# Reading a Minibinder Interface on Immunity Protein 42

The starting design is a 65-residue, three-helix minibinder modelled against Immunity protein 42 from Chromobacterium.

Target sequence: MEVINMVFGDPNNFAILIDCLPGWSTDGGYKNGIFHFLMGRVIFPPNSSVATLSGDLYCLLNGALANPACDEDLFSMVASDAFVFMLRSMLPELAGANELIADDFVPTDLYEASTYNLEESGCYVFAIENNGLVRILGADVRMVEKNDFKWEDGVVEVFVEKEDLRCIISGVEGYLSSLN

Starting binder sequence: MSQAEKELKAIYILIQTSQNPDDYQIFKDMLEKVAKKHPNTDDPKVKEMYEDLKKELDKLIKEIQ

Backbone model:
Amino acid sequence: MEVINMVFGDPNNFAILIDCLPGWSTDGGYKNGIFHFLMGRVIFPPNSSVATLSGDLYCLLNGALANPACDEDLFSMVASDAFVFMLRSMLPELAGANELIADDFVPTDLYEASTYNLEESGCYVFAIENNGLVRILGADVRMVEKNDFKWEDGVVEVFVEKEDLRCIISGVEGYLSSLN
Amino acid sequence: MSQAEKELKAIYILIQTSQNPDDYQIFKDMLEKVAKKHPNTDDPKVKEMYEDLKKELDKLIKEIQ
Repeated sequence: MEVINMVFGDPNNFAILIDCLPGWSTDGGYKNGIFHFLMGRVIFPPNSSVATLSGDLYCLLNGALANPACDEDLFSMVASDAFVFMLRSMLPELAGANELIADDFVPTDLYEASTYNLEESGCYVFAIENNGLVRILGADVRMVEKNDFKWEDGVVEVFVEKEDLRCIISGVEGYLSSLN
Repeated sequence: MSQAEKELKAIYILIQTSQNPDDYQIFKDMLEKVAKKHPNTDDPKVKEMYEDLKKELDKLIKEIQ
């Protein structure tokens, strides 16, 4: 059966692009292809690289897009500050906190919404919810190495209803299941 | 927005963002998948988007030969 849909969601707001490529896959092995988030017409990752699609689905099903923490403060915080806070909570070195990490720091992935393919390219995405609306924040954190880098220029923000995200993730799961 | 329009917009974003010319054939194959899924679309916006992307990809592929 030919797989029909390659895009799930609204590419003007939030969507997932997935396409299994037979030339990148092995018979009876893992299905490989391209995997991207589309957020506010920005694409993560920006280039097509080989994704192990079951790994990206695992991240979707077990991450903050499927199971967003409820956090009114992070939901209302300035987008760049919220992104940096959530990045620092998981990977403080990437947020520019290399020189001082408290001895009692415990990293968390509570907010992590990105997937293996995104993170391999340096793209990180976080999600939090308030009253059924999910705030999704993303950036290519490798941009921090540029002179003049400002988080407010690099952070992308979209808002999606929680039920719409459920439908998007379910669609991606259905896509991958149809390939077996 | 129709599914065809969503997929054409995603392909457009990939073309504009990609820095690897080896990917252009992948994008063309994706474009052909859209055409196979929607062979009888009457939406003139979708037809124009498809033809514009096909023309651009054919040009880009020819330039790397």

The binder's first helix runs from the target's N-terminal loop across a largely hydrophobic patch that includes target residues Leu17, Leu38 and Ile43. Its second helix lies alongside, reaching the target's Met6, Asp19, Leu21 and Trp24. All structures and outcomes here are computed predictions, not laboratory measurements.

## 1. T17F

The binder's Thr17, in the first helix, rests against the target's Ile43 and Pro46. What consequence does T17F have for binding?

None is predicted, so the starting design remains the current lead. The ring keeps both contacts and reaches the target's Val42, suggesting room for bulk but little reward for it.

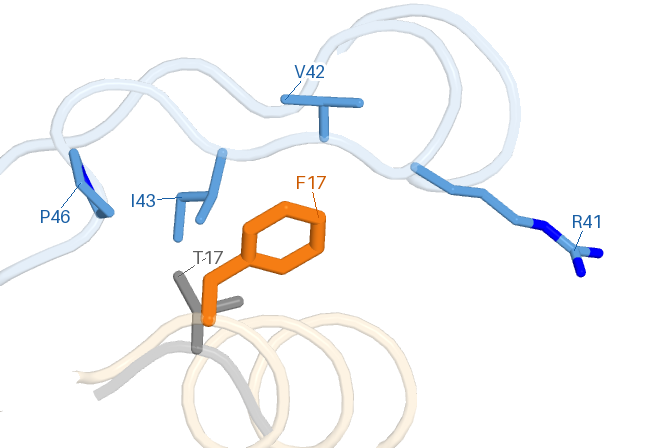
T17F beside target Val42, Ile43 and Pro46, with the old side chain gray, the new one orange and target residues blue. Throughout, dashed lines are the polar contacts of just the one model drawn; some don't hold up in repeat predictions, and the text doesn't count them.

## 2. Q19E

In the loop after the binder's first helix, Gln19 hydrogen-bonds through its backbone to the target's Asn47. Assume Q19E is introduced: is binding predicted to drop?

No, it is predicted to rise, and this variant becomes the current lead. Glutamate adds a negative charge but makes the same backbone bond, so the contacts leave the gain unexplained.

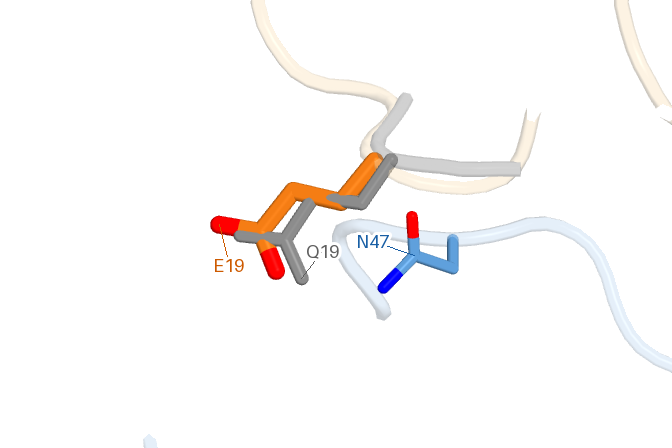
Q19E beside target Asn47.

## 3. D23Q

Asp23, in the binder's second helix, hydrogen-bonds to the backbone of the target's Ser48. Does the D23Q variant retain less affinity than the current lead?

No, it is predicted to retain about the same and is not kept. Glutamine preserves the bond and leans against that serine, so a charge seems unnecessary here.

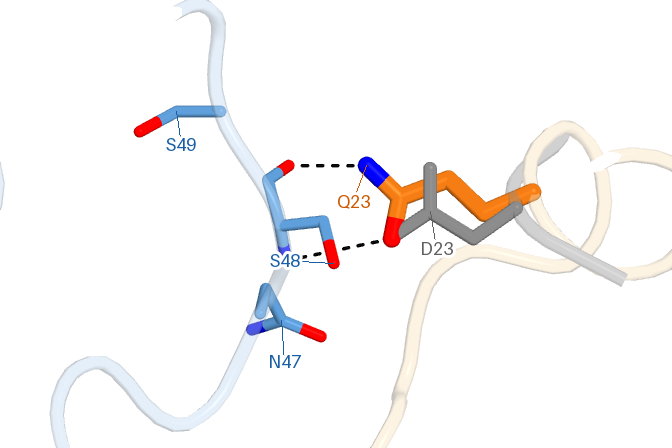
D23Q near target Asn47, Ser48 and Ser49.

## 4. T17Q

The binder's Thr17 still touches the target's Ile43 and Pro46. What happens to binding with T17Q?

It probably stays level, and threonine remains. Glutamine keeps the Ile43 contact, gives up Pro46 and hydrogen-bonds to the target backbone at Arg41 and Ile43. The new bonds may simply offset the lost contact and the cost of shedding water.

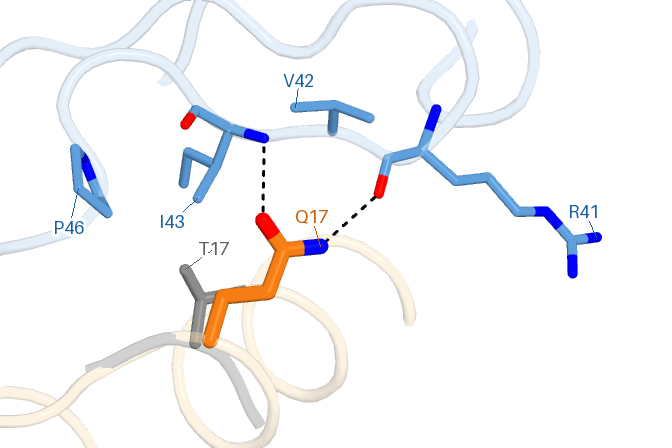
T17Q near target Arg41, Ile43 and Pro46.

## 5. K33I

Lys33, in the binder's second helix, lies against the target's Met6 and forms a salt bridge with its Asp19. Is the K33I variant a stronger binder than the current lead?

No, it is predicted to be far weaker and is dropped. Isoleucine makes no lasting contact with the target. Lysine probably suits this spot because its long chain covers the methionine while its positive tip meets the aspartate.

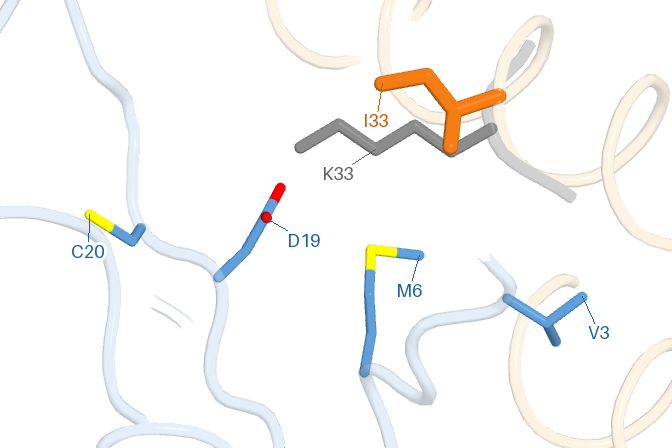
K33I near target Met6 and Asp19.

## 6. I26L

The binder's Ile26, also in the second helix, nestles against the target's Leu21 and Trp24. What is the expected binding outcome of I26L?

Binding is probably unchanged, so isoleucine stays. Leucine touches the same pair, suggesting that this patch accepts either shape of branched hydrocarbon.

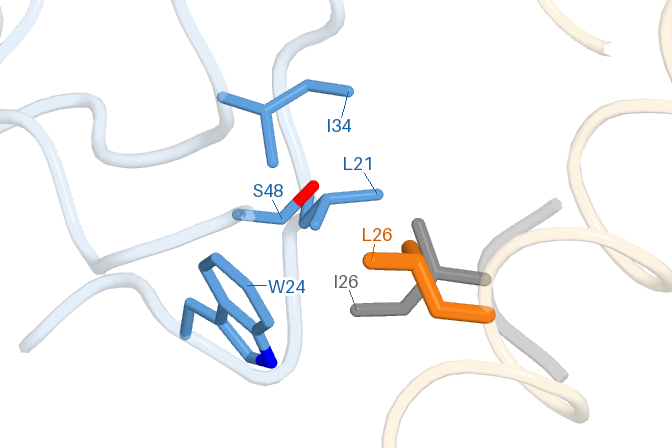
I26L beside target Leu21 and Trp24.

## 7. I26K

The binder's Ile26 again starts against the target's Leu21 and Trp24. What consequence does I26K have for binding?

Predicted binding becomes weaker, and the mutation is discarded. Lysine reaches both residues, but likely pays for bringing a charge into a nonpolar patch. The binder's Lys33 also loses touch with the target's Met6.

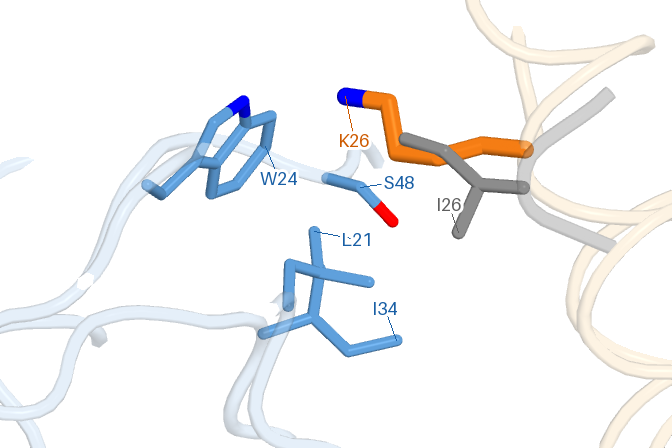
I26K beside target Leu21 and Trp24.

## 8. E7D

Glu7, in the binder's first helix, lies along the target's Met6 and Val7 and hydrogen-bonds to the Met6 backbone. If E7D is introduced, is binding predicted to drop?

Yes, a drop is predicted, and glutamate stays. Aspartate bonds to the backbone of both residues but no longer nestles against Val7, and the binder's Lys37 leaves the target's Val3. Being one carbon shorter may spoil the fit despite the extra hydrogen bond.

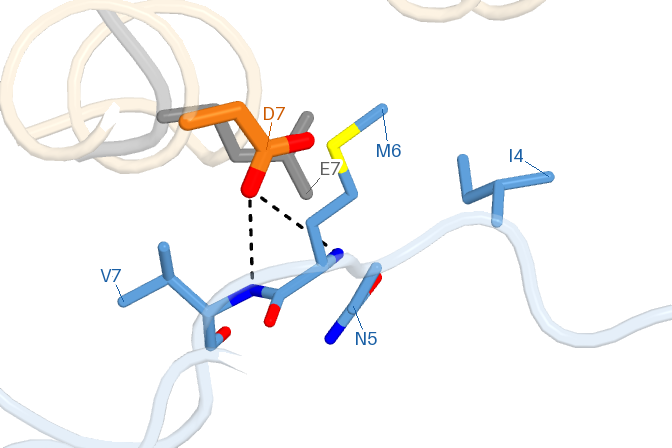
E7D beside target Met6 and Val7.

## 9. E7Y

The binder's Glu7 touches the target's Met6 and Val7 and bonds to the Met6 backbone. Does the E7Y variant retain less affinity than the current lead?

Yes, it is predicted to retain far less and is set aside. Tyrosine gains contact with the target's Leu17 and a hydrogen bond to its Asp19, but forfeits the backbone bond. Binder residues Thr17, Ile26 and Met30 each lose a contact, suggesting that the bulky ring disturbs how both helices sit.

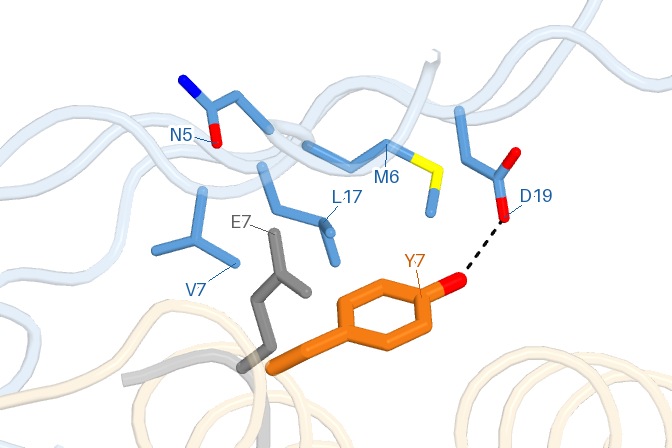
E7Y among target Met6, Val7, Leu17 and Asp19.

## 10. Q3M

Near the start of the binder's first helix, Gln3 touches the target's Asn5 and hydrogen-bonds to its Val7 backbone. What happens to binding with Q3M?

It probably deteriorates sharply, so glutamine stays. Methionine still touches Asn5 but has no amide to bond with the backbone, the likely source of the loss.

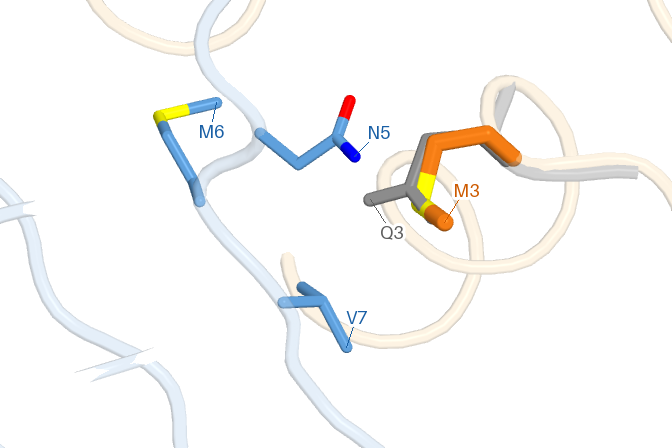
Q3M near target Asn5 and Val7.

## 11. K9R

Lys9, in the binder's first helix, rests on the target's Pro11 and hydrogen-bonds to its Asn12. Is the K9R variant a stronger binder than the current lead?

No, it is predicted to be about equivalent and is not adopted. Arginine keeps the proline contact, loses the hydrogen bond and sits near the like charge of the target's Arg41. The bond to Asn12 appears dispensable.

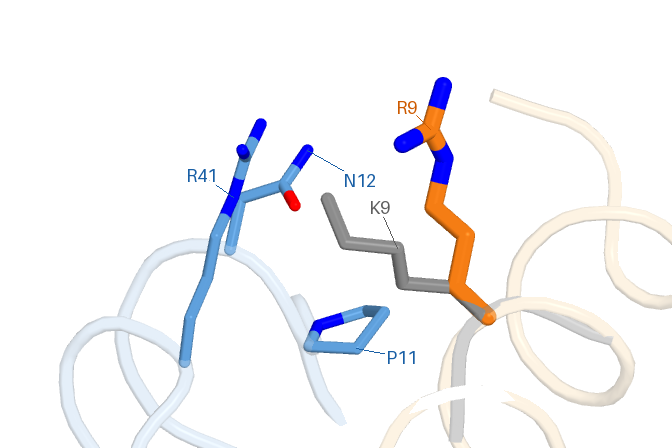
K9R near target Pro11, Asn12 and Arg41.

## 12. K9T

The binder's Lys9 still contacts the target's Pro11 and Asn12. What is the expected binding outcome of K9T?

Binding probably improves, and this variant, which also carries Q19E, becomes the current lead. Threonine touches only Pro11, while the binder's Lys6 and Ile13 gain contacts with the target's Gly9 and Arg41, respectively. Removing a positive charge near Arg41 may relieve repulsion, which arginine could not do.

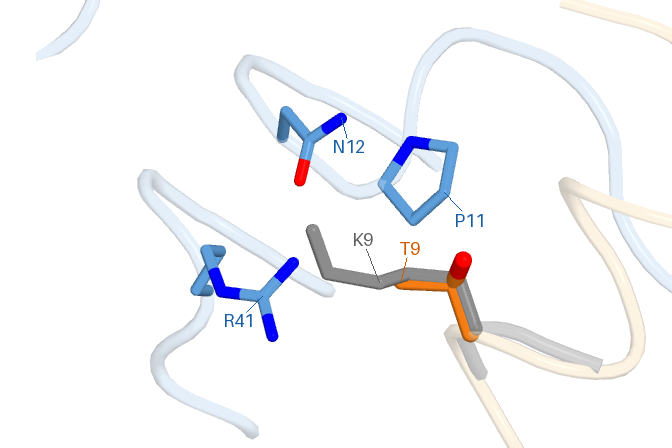
K9T near target Pro11, Asn12 and Arg41.

## 13. E56L

Glu56, in the binder's third helix, makes no lasting contact with the target. What consequence does E56L have for binding?

Essentially none is predicted, and glutamate remains. Leucine does not engage the target either, presumably because this position lies away from the interface.

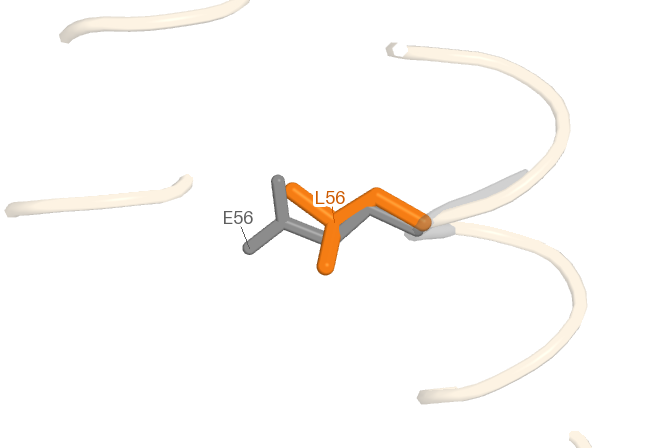
E56L, with no target residue close enough to be drawn.

## 14. D23Q

In the current lead, now carrying K9T, the binder's Asp23 still bonds to the target's Ser48 backbone. Assume D23Q is introduced here: is binding predicted to drop?

No, it is predicted to stay level, and aspartate is retained. Glutamine again keeps the bond and touches the serine, while the binder's Leu14 slips off the target's Leu17. Either polar side chain seems adequate.

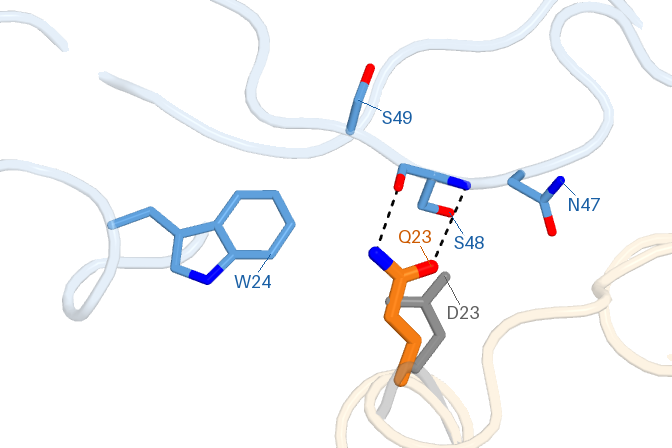
D23Q near target Trp24, Asn47 and Ser48.

## 15. Q3E

The binder's Gln3 lies against the target's Asn5 and bonds to its Val7 backbone. Does the Q3E variant retain less affinity than the current lead?

Yes, it is predicted to retain less and is passed over. Glutamate bonds to Asn5 instead of Val7, and the binder's Lys6 loses its hold on the target's Gly9. Like methionine, glutamate lacks a side-chain hydrogen-bond donor, which may be what the Val7 backbone needs.

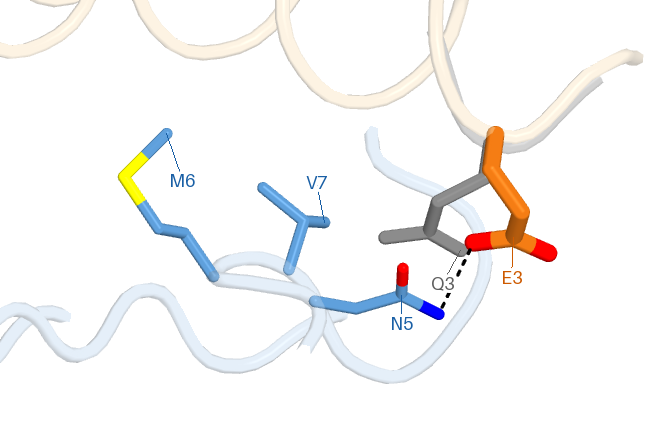
Q3E near target Asn5 and Val7.

## 16. E7Y

With K9T in place, the binder's Glu7 keeps its backbone bond to the target's Met6 and its contacts with Met6 and Val7. What happens to binding with E7Y now?

It probably deteriorates greatly, and glutamate stays. Tyrosine again reaches the target's Leu17 and Asp19 at the expense of the backbone bond, while binder residues Lys6, Ile26 and Met30 each lose a contact. The repeat supports the inference that the ring crowds this site.

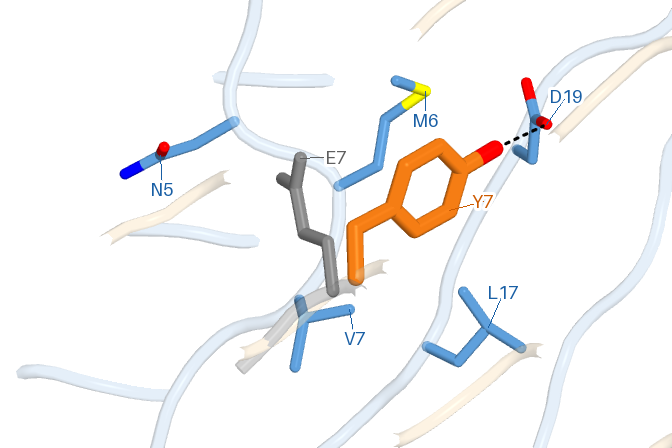
E7Y alongside target Met6, Val7, Leu17 and Asp19.

## 17. M30L

Met30, in the binder's second helix, sits among the target's Met6, Leu17 and Ile34. Is the M30L variant a stronger binder than the current lead?

No, it is predicted to be roughly equivalent, so methionine remains. Leucine keeps Ile34 but trades the other two for the target's Asp19. New contacts elsewhere, including a hydrogen bond from the binder's Ser18 to the target's Asn47, may compensate.

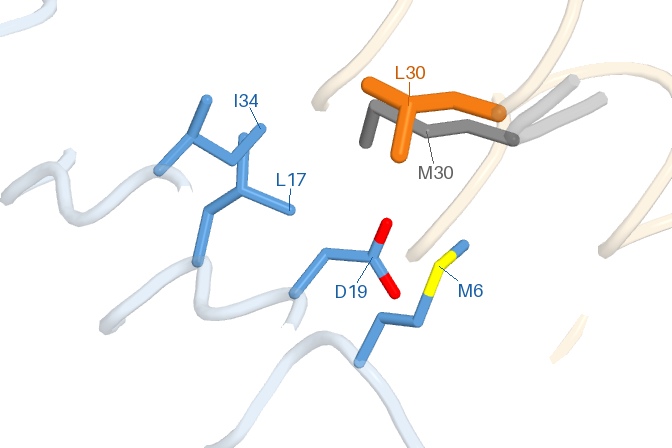
M30L among target Met6, Leu17, Asp19 and Ile34.

## What the target wants

The best design carries Q19E and K9T. Its interface is modelled with confidence, and it is predicted to bind far better than the starting design.

Final binder sequence: MSQAEKELTAIYILIQTSENPDDYQIFKDMLEKVAKKHPNTDDPKVKEMYEDLKKELDKLIKEIQ

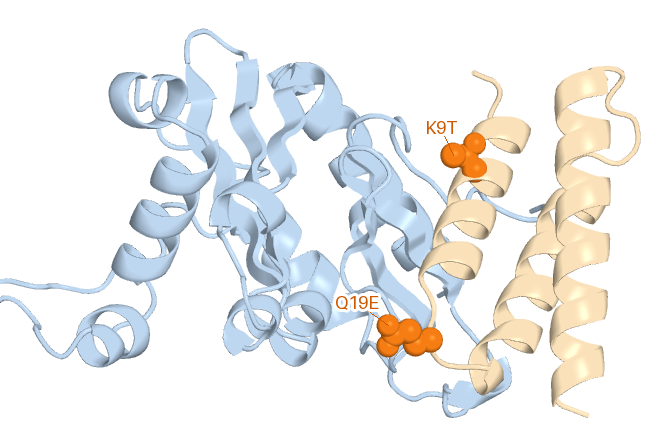
The final complex, with the target pale blue, the binder pale orange and side chains that differ from the start as orange spheres.

The predictions favor three well-matched polar residues on the binder: Gln3 and Glu7 bonding to the backbone of the target's N-terminal loop, and Lys33 pairing with the target's Asp19. Every replacement tried at these positions weakens predicted binding, even those that add contacts.

They also favor a hydrophobic side chain at binder position 26, with isoleucine or leucine facing the target's Leu21 and Trp24. Methionine or leucine serves at position 30. The binder's Ile13 and Leu14 cover more nonpolar surface, though neither is tested.

Small, neutral threonine is preferred at binder position 9, near the target's Arg41, and glutamate at 19 for reasons that remain unclear. Binder positions 17, 23 and 56 tolerate the mutations tried without predicted gain.

The predictions argue against a positive charge at binder positions 9 and 26, a shorter or bulky aromatic side chain at 7, and giving up the amide at 3 or the salt bridge at 33.